# A nanobody against a plasmid stabilization system protein

The target is a plasmid stabilization system protein from Planctomycetaceae, or possibly one domain of it.

Target sequence: MKHFVNLLPDAERELTEIWLAADDRDAVTEAADRIEKALAHDPASFGESRGDGSRISFAPPLAVRFSVMVDDRRVDLGHFWQIADRSR

Starting nanobody, numbered sequentially rather than by an antibody scheme: QVQLVESGGGLVQAGGSLRLSCAASGITFDDHSMAWYRQDPGKQRALVARILSSGTAFYDDSVKGRFTISRDNAKNTVHLQMNSLKPEDTAVYYCNAKEAGVEPEYWGQGTQVTVSS

Backbone model:
């Protein structure tokens, strides 16, 4: 059962800015694709829970903060940011 | 057999609009990101816009705010709404299908867009 992945305005803007500035735009699109597919399939097992009900997940070069609206079968993507090439 | 068929190109005056369409067959459309590229004579194909299976879209700076990429996963089609066209938008436009982590990507035969001043 798939969830609807909803790209909120801040996340859309941040992802666009990361993509435009990227040396490897394909890596950014592949990471975004992987994140969105994973969240559509099983958002509860993806990423780490935060104390405010949001979750964070990583697919380098991207990180995402998201919230799962279980009753609506929807995932809201709130923020994207770029993570460093170095391992963290 | 994979097939991407573009339509909707043509001649239009500057300031006008066109809507390009690409019908896909022979792929699992929901698994592919879809894109429009353009090619100028003597140059490599350049990405104009890409849309992920989720509907997330990326645009080259030169077209942002004027072009809109969209997809209909039920009909296996991708579209490019081209508004406020400029003579520099004149090019052959190609439909592209790509799946992350999978080597083959697919191309249409291209459709000519010509914008006269």
């Amino acid at each position: 059962m798939k969830h609807f992945v909803n790209l909120l305005p801040d996340a859309e803007r941040e992802l666009t800015e990361i993509w435009l500035a990227a040396d490897d735009r394909d890596a950014v699109t592949e990471a975004a694709d992987r994140i969105e597919k994973a969240l559509a399939h099983d958002p509860a097992s993806f990423g780490e829970s935060r104390g405010d009900g949001s979750r964070i997940s990583f697919a380098p070069p991207l990180a995402v903060r998201f919230s799962v609206m279980v009753d609506d079968r929807r995932v809201d993507l709130g923020h994207f940011w770029q993570i460093a090439d170095r391992s963290r | 057999q994979v097939q991407l068929v573009e339509s909707g190109g043509g001649l239009v005056q500057a300031g006008g609009s066109l809507r390009l369409s690409c019908a896909a067959s022979g792929i699992t459309f929901d698994d592919h990101s879809m894109a429009w590229y353009r090619q100028d004579p003597g140059k490599q194909r350049a990405l104009v816009a890409r849309i992920l299976s989720s509907g997330t879209a990326f645009y080259d700076d030169s077209v942002k705010g004027r072009f809109t990429i969209s997809r209909d996963n039920a009909k296996n089609t991708v579209h490019l709404q081209m508004n406020s066209l400029k003579p520099e938008d004149t090019a052959v436009y190609y439909c592209n299908a790509k799946e992350a982590g999978v080597e083959p990507e697919y191309w249409g035969q291209g459709t000519q867009v010509t914008v006269s001043s």

All structures and binding effects here are model predictions, and experiments might show something different.

## CDR2 and the loops beside it

The first candidate carries S53R/S54T in the binder's CDR2. In the starting design, our reference, S53 grazes target D33 and K37, while S54 hydrogen-bonds to target E36. With this pair present, the binder's hold is predicted to loosen sharply. No reliable pose emerges, so there are no new contacts to read. Both replacements are larger and may crowd the target's helix, but their effects cannot be separated.

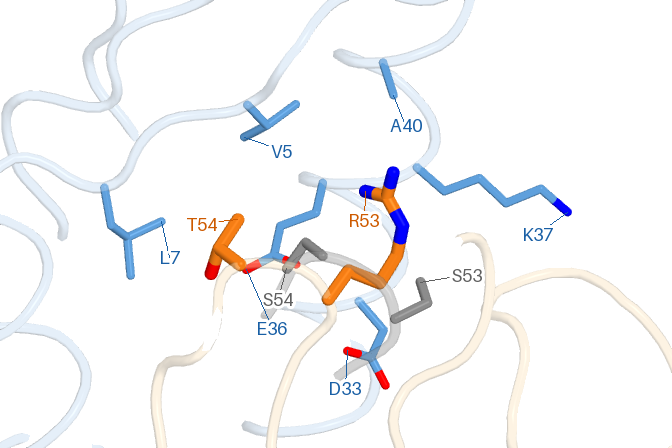
S53R/S54T near target D33, E36 and K37, with old side chains gray, new ones orange and target residues blue. Dashes in these pictures mark polar contacts in a single prediction; the text goes by what most predictions agree on, which may be fewer bonds.

H32Y/V102E/E105Q changes three binder residues in CDR1 and CDR3, none in steady contact with the target. Modeling suggests that affinity stays about the same, so the reference stands. The new side chains make no lasting contact either, which probably explains the tolerance, although the backbone of binder G101 gains a hydrogen bond to target E30.

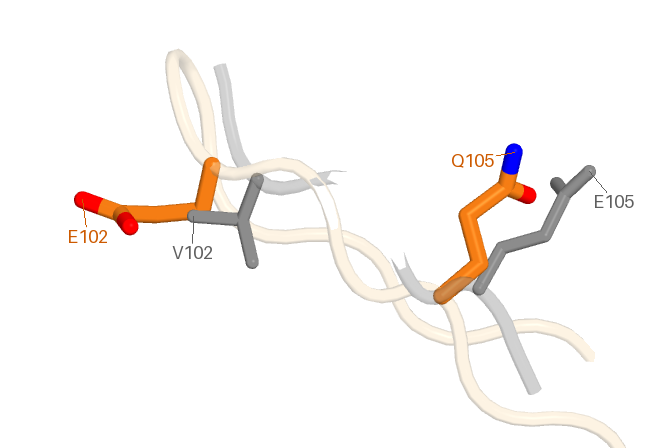
V102E/E105Q, with no target residue close enough to be drawn.

R50D/S54G/F58Y alters three CDR2 contacts: R50 rests against target T29, S54 bonds to target E36, and F58 lies against target L15, W19 and T29. Against the reference, predicted binding is far worse. The binder has no dependable placement. An acid introduced near an acidic helix, a lost serine hydroxyl and a polar group added to a hydrophobic contact could each contribute.

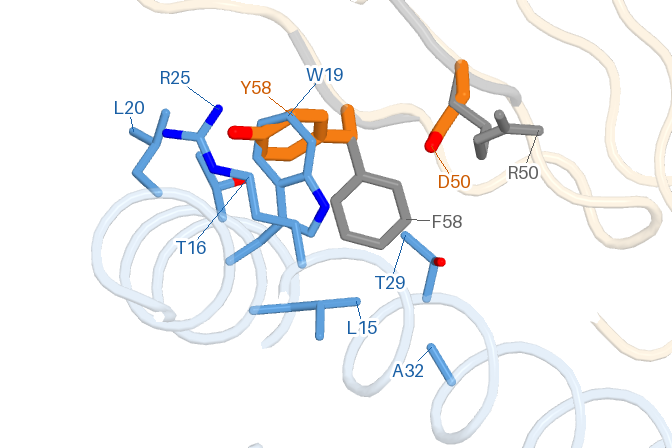
R50D/F58Y overlaid on the reference pose, near target L15, W19, R25 and T29.

L52Q replaces the CDR2 leucine that sits against target A32 and D33. The computed verdict is much weaker binding, with no trustworthy pose. In this setting, the amide apparently cannot make up for the leucine's nonpolar packing.

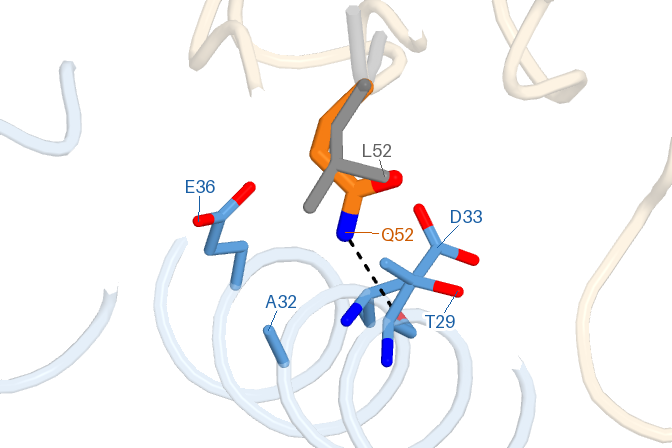
L52Q beside target T29, A32, D33 and E36.

Next comes R50H/T56R/G101A. Binder R50 touches target T29, T56 touches target L7 and hydrogen-bonds to target E36, and G101 in CDR3 only brushes target E30. This candidate is expected to bind less tightly.

H50 adds a hydrogen bond to T29, R56 keeps L7 and forms a salt bridge with E36, and A101 has no steady partner. Binder L52 also reaches target T29, and binder S53 bonds to target D33. These contacts do not explain the decline, a reminder that added bonds need not improve a design.

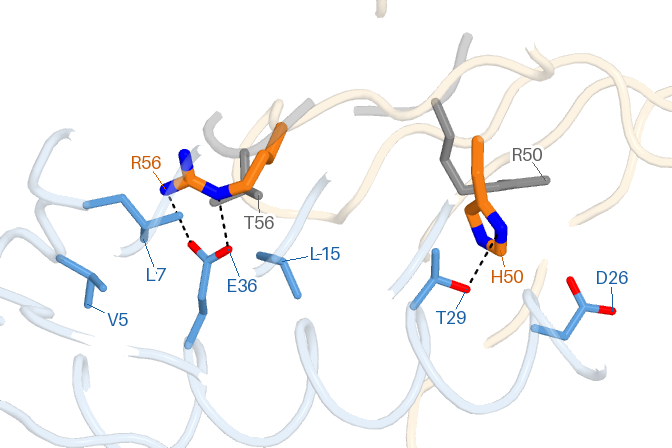
R50H/T56R near target L7, D26, T29 and E36.

## CDR2 along the helices and strands

S53T adds a methyl group to the binder serine that skims target D33 and K37. Its predicted effect is a steep drop in affinity, and no convincing pose remains. A light contact can still be a sensitive position: branching next to the backbone may not suit the local space or the loop's shape.

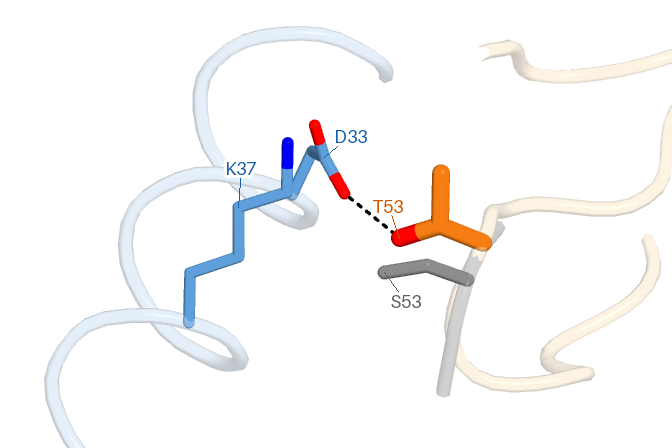
S53T beside target D33 and K37.

F58S removes the binder's ring from target L15, W19 and T29. With serine here, the modeled grip loosens greatly and the binder finds no settled position. A small polar side chain presumably cannot cover this largely hydrophobic patch.

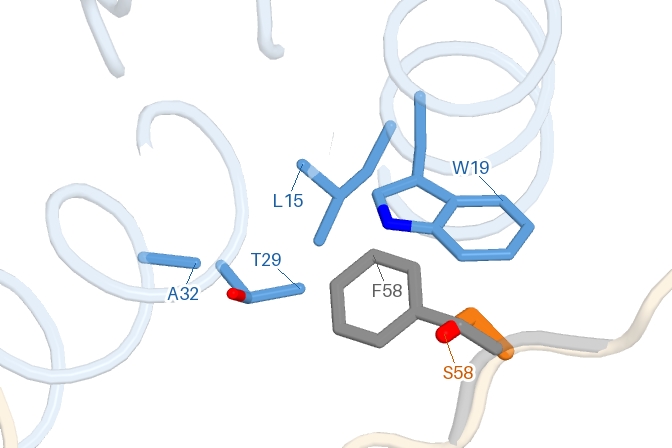
F58S overlaid on the reference pose, facing target L15, W19, T29 and A32.

L52W/T56I changes the binder leucine against target A32 and D33, and the threonine that contacts target L7 and E36. Modeling suggests a large loss of affinity, without a credible pose. Tryptophan may be too bulky against the helix, and isoleucine cannot make threonine's hydrogen bond. Either or both could be responsible.

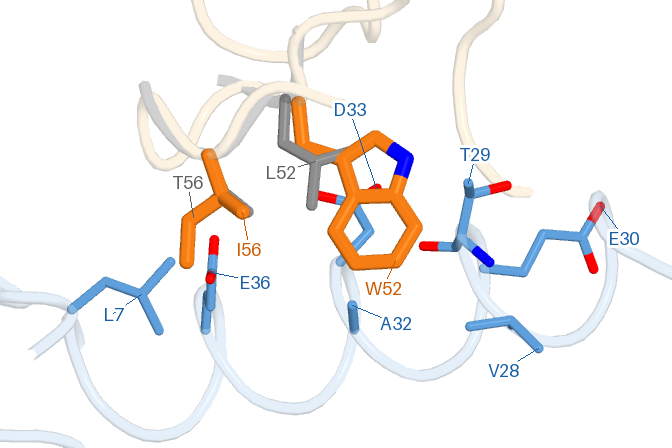
L52W/T56I overlaid on the reference pose, near target L7, A32, D33 and E36.

S54D/T56N replaces both binder hydroxyls that bond to target E36, with T56 also touching target L7. Predicted binding falls far below the reference, and the complex cannot be placed reliably. Aspartate would put a negative charge beside E36, while asparagine offers L7 little nonpolar surface, though neither change is tested alone.

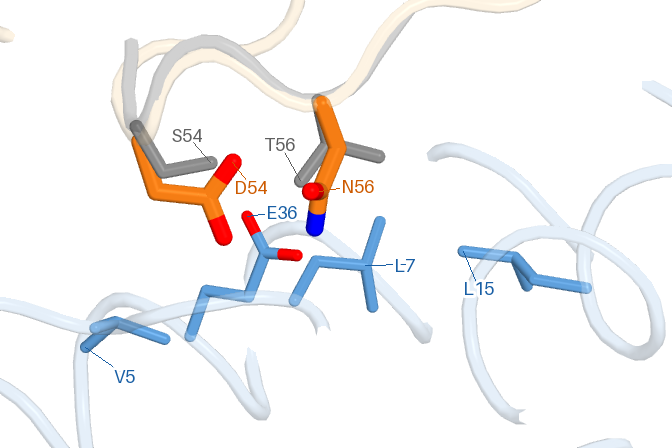
S54D/T56N overlaid on the reference pose, near target V5, L7 and E36.

T56P changes only the binder threonine that meets target L7 and E36. The computed verdict is far weaker binding, with no well-defined pose. Proline removes the hydroxyl and restricts the backbone, probably without reaching far enough across the nearby hydrophobic surface to compensate.

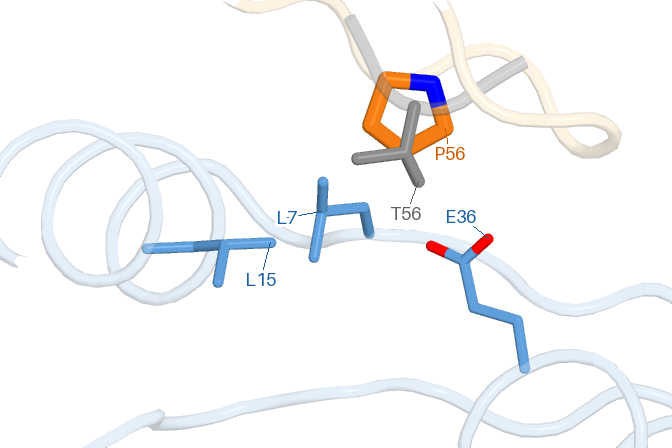
T56P near target L7, L15 and E36.

## The loops facing target E30 and D33

In S33A/S53P/G101D, binder S33 in CDR1 starts with no steady contact, S53 grazes target D33 and K37, and G101 brushes target E30. The candidate is expected to bind about as tightly as the reference, which is retained.

Binder A33 stays out of contact, and P53 settles against target D33. Binder D101 forms a salt bridge with target R34 but also approaches the like charge of E30, so attraction and repulsion may cancel. Since proline is accommodated at 53, threonine's difficulty there looks more like shape than size.

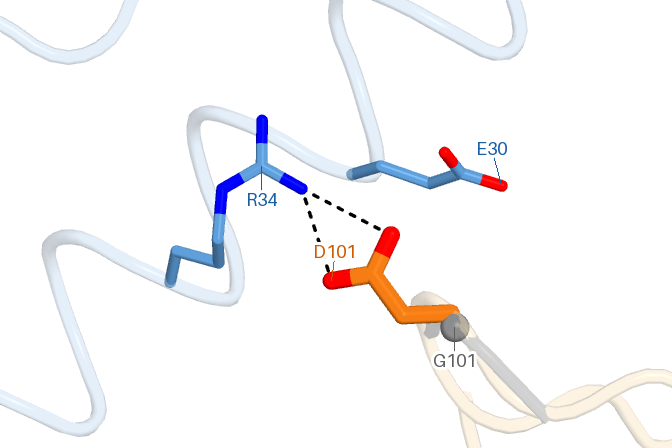
G101D near target E30 and R34.

S53T/E105D revisits the binder serine beside target D33 and K37 and shortens a CDR3 glutamate that has no steady contact. Together they lower predicted affinity greatly, leaving no reliable pose. S53T does this alone, so little can be learned about E105D.

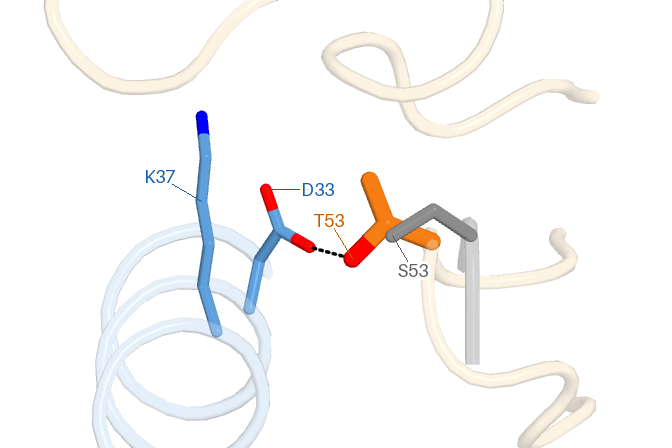
S53T next to target D33 and K37.

## CDR2 around the hydrophobic patch

R50Q/T56F/E105G replaces the binder's arginine on target T29, its threonine at target L7 and E36, and the unengaged CDR3 glutamate. With these mutations, the hold is predicted to tighten, and this candidate becomes the reference.

Q50 hydrogen-bonds to target W19, D26 and T29 and rests against W19 and T29. F56 gives up the E36 bond but spreads over target L7, E12 and L15, while G105 makes no steady contact. Elsewhere, binder Y37 bonds to target D26, binder L47 meets target R25, and binder L52 reaches target T29. A compact amide that both donates and accepts hydrogen bonds and a ring that covers hydrophobic surface are plausible contributors, but no mutation is isolated.

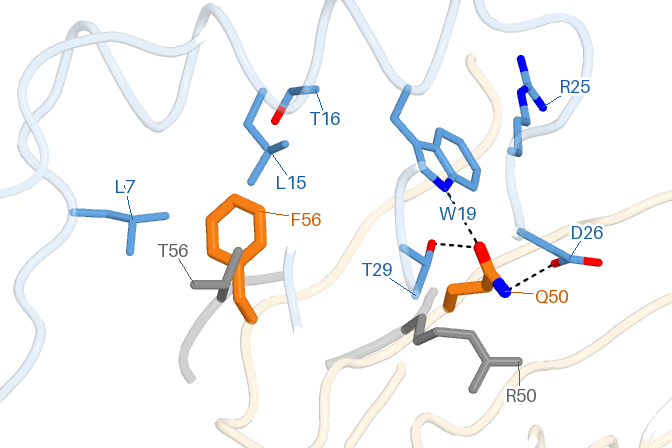
R50Q/T56F among target L7, L15, W19, D26 and T29.

S53P/Y59V makes two more CDR2 changes. In the new reference, S53 bonds to target D33 through both backbone and side chain, and Y59 only skims target W19 and L20. Modeling suggests a gain in affinity, and both mutations are carried forward.

P53 trades those hydrogen bonds for packing against D33, while V59 remains marginal. Binder A100 in CDR3 gains packing and a backbone hydrogen bond to the same aspartate. Proline may steady the loop in a useful shape. However, the earlier candidate containing it showed no clear gain, and Y59V may share the credit.

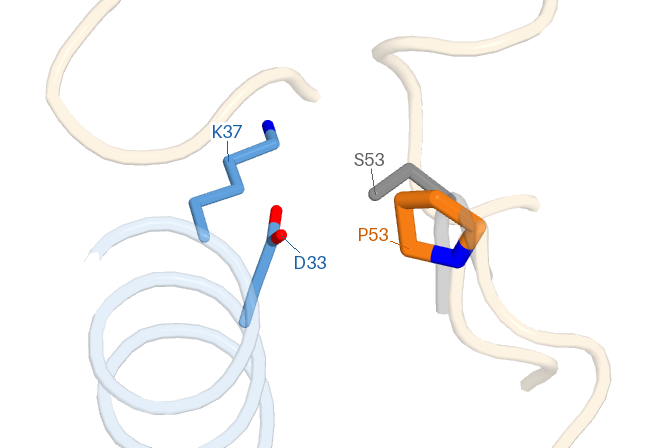
S53P beside target D33 and K37.

F56I swaps the binder ring lying over target L7, E12 and L15 for a branched aliphatic side chain. Predicted binding is worse than the reference. I56 keeps L7 and touches target E36, but leaves E12 and L15. Binder F58 also loses target T29, and A100 loses its backbone bond to target D33. Hydrophobicity alone seems insufficient at 56, where the ring's reach probably matters.

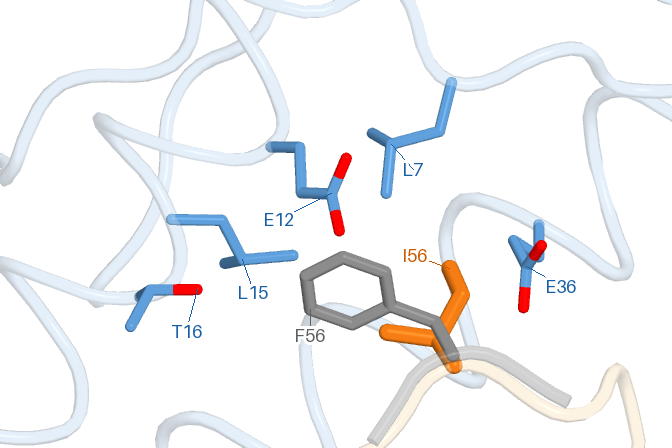
F56I near target L7, E12, L15, T16 and E36.

F58W enlarges the binder ring that now contacts target L15, T16, W19 and T29. The computed verdict is a large loss of binding, with no dependable pose. As serine also does poorly here, the site appears to need a close fit to phenylalanine.

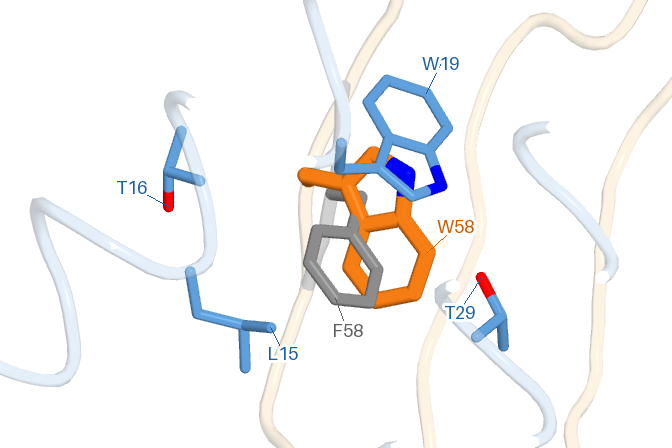
F58W overlaid on the reference pose, against target L15, T16, W19 and T29.

## The polar contacts around target D33 and E36

L52Q is now made in the current reference, where the binder leucine still lies against target A32 and D33. This candidate is expected to bind more tightly, and it becomes the reference.

The pose shifts. Q52 hydrogen-bonds to target D33 and packs against target E36, and binder S33 and Q50 also bond to that aspartate. Binder D31 exchanges its backbone bond to target K37 for a salt bridge with target K2. Binder L47 leaves target R25, and Q50 loses its bond to target W19.

The same mutation is predicted to be very damaging in the starting design. The intervening changes perhaps anchor the binder well enough to spare the leucine and let glutamine join a polar network. A mutation's value depends on its background.

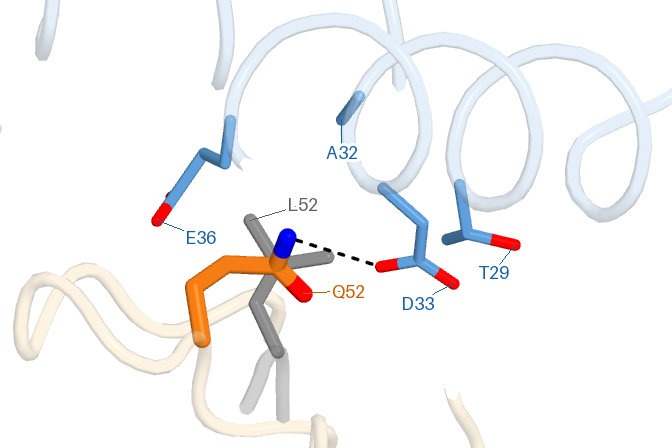
L52Q among target T29, A32, D33 and E36.

Q50I/S54K/K98N changes binder Q50, which touches target T29 and bonds to target D33, and S54, which touches target V5 and bonds to target E36 through backbone and side chain. It also replaces K98 in CDR3, which only grazes target T29 and D33. The combination cuts predicted affinity sharply, and no credible pose is found. Isoleucine cannot replace the amide's hydrogen bond, and lysine may be too long for serine's niche despite its complementary charge. The individual effects remain unresolved.

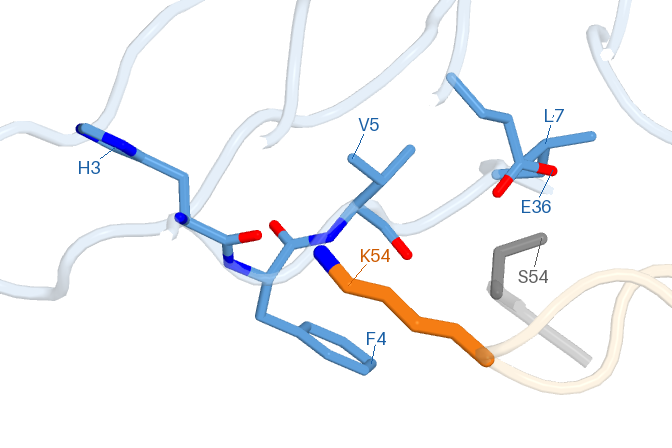
S54K overlaid on the reference pose, near target V5, L7 and E36.

## What this target wants

The best design overall carries R50Q/L52Q/S53P/T56F/Y59V/E105G. It is predicted to bind far better than the start, with a confidently modeled interface.

Final sequence: QVQLVESGGGLVQAGGSLRLSCAASGITFDDHSMAWYRQDPGKQRALVAQIQPSGFAFVDDSVKGRFTISRDNAKNTVHLQMNSLKPEDTAVYYCNAKEAGVEPGYWGQGTQVTVSS

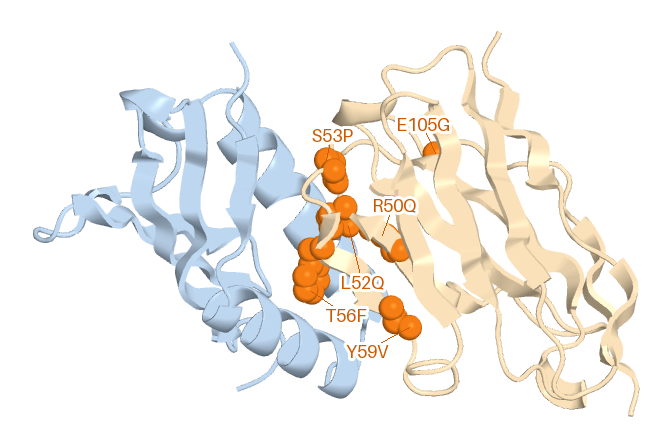
The final complex, with the target pale blue, the binder pale orange and side chains that differ from the start as orange spheres.

The predictions favor an interface built mainly on CDR2, with phenylalanines at binder positions 56 and 58. F56 covers target L7, E12, L15 and T16, while F58 covers target L15, W19, T29 and A32. Framework L47 adds contact with W19.

Beside these rings, the predictions favor neutral hydrogen-bond donors facing the target's acids. Binder S33, Q50 and Q52 converge on target D33, though Q52 helps only in the remodeled background, and proline suits position 53 there. Binder S54 bonds to target E36. Every candidate replacing it fares badly, although always with other mutations present.

Around this core, binder acids meet target bases: D31 pairs with K2, D60 and D61 with R25, and E99 with K37. Binder A100 lies against target D33, R34 and K37. None of these binder positions is varied, so their importance is inferred only from the structure.

The predictions argue against threonine at binder position 53, proline or isoleucine at 56, and serine or tryptophan at 58. More tentatively, they discourage acids at 50 and 54 and a bulky ring at 52. They favor side chains that fit closely, each judged alongside its current neighbors.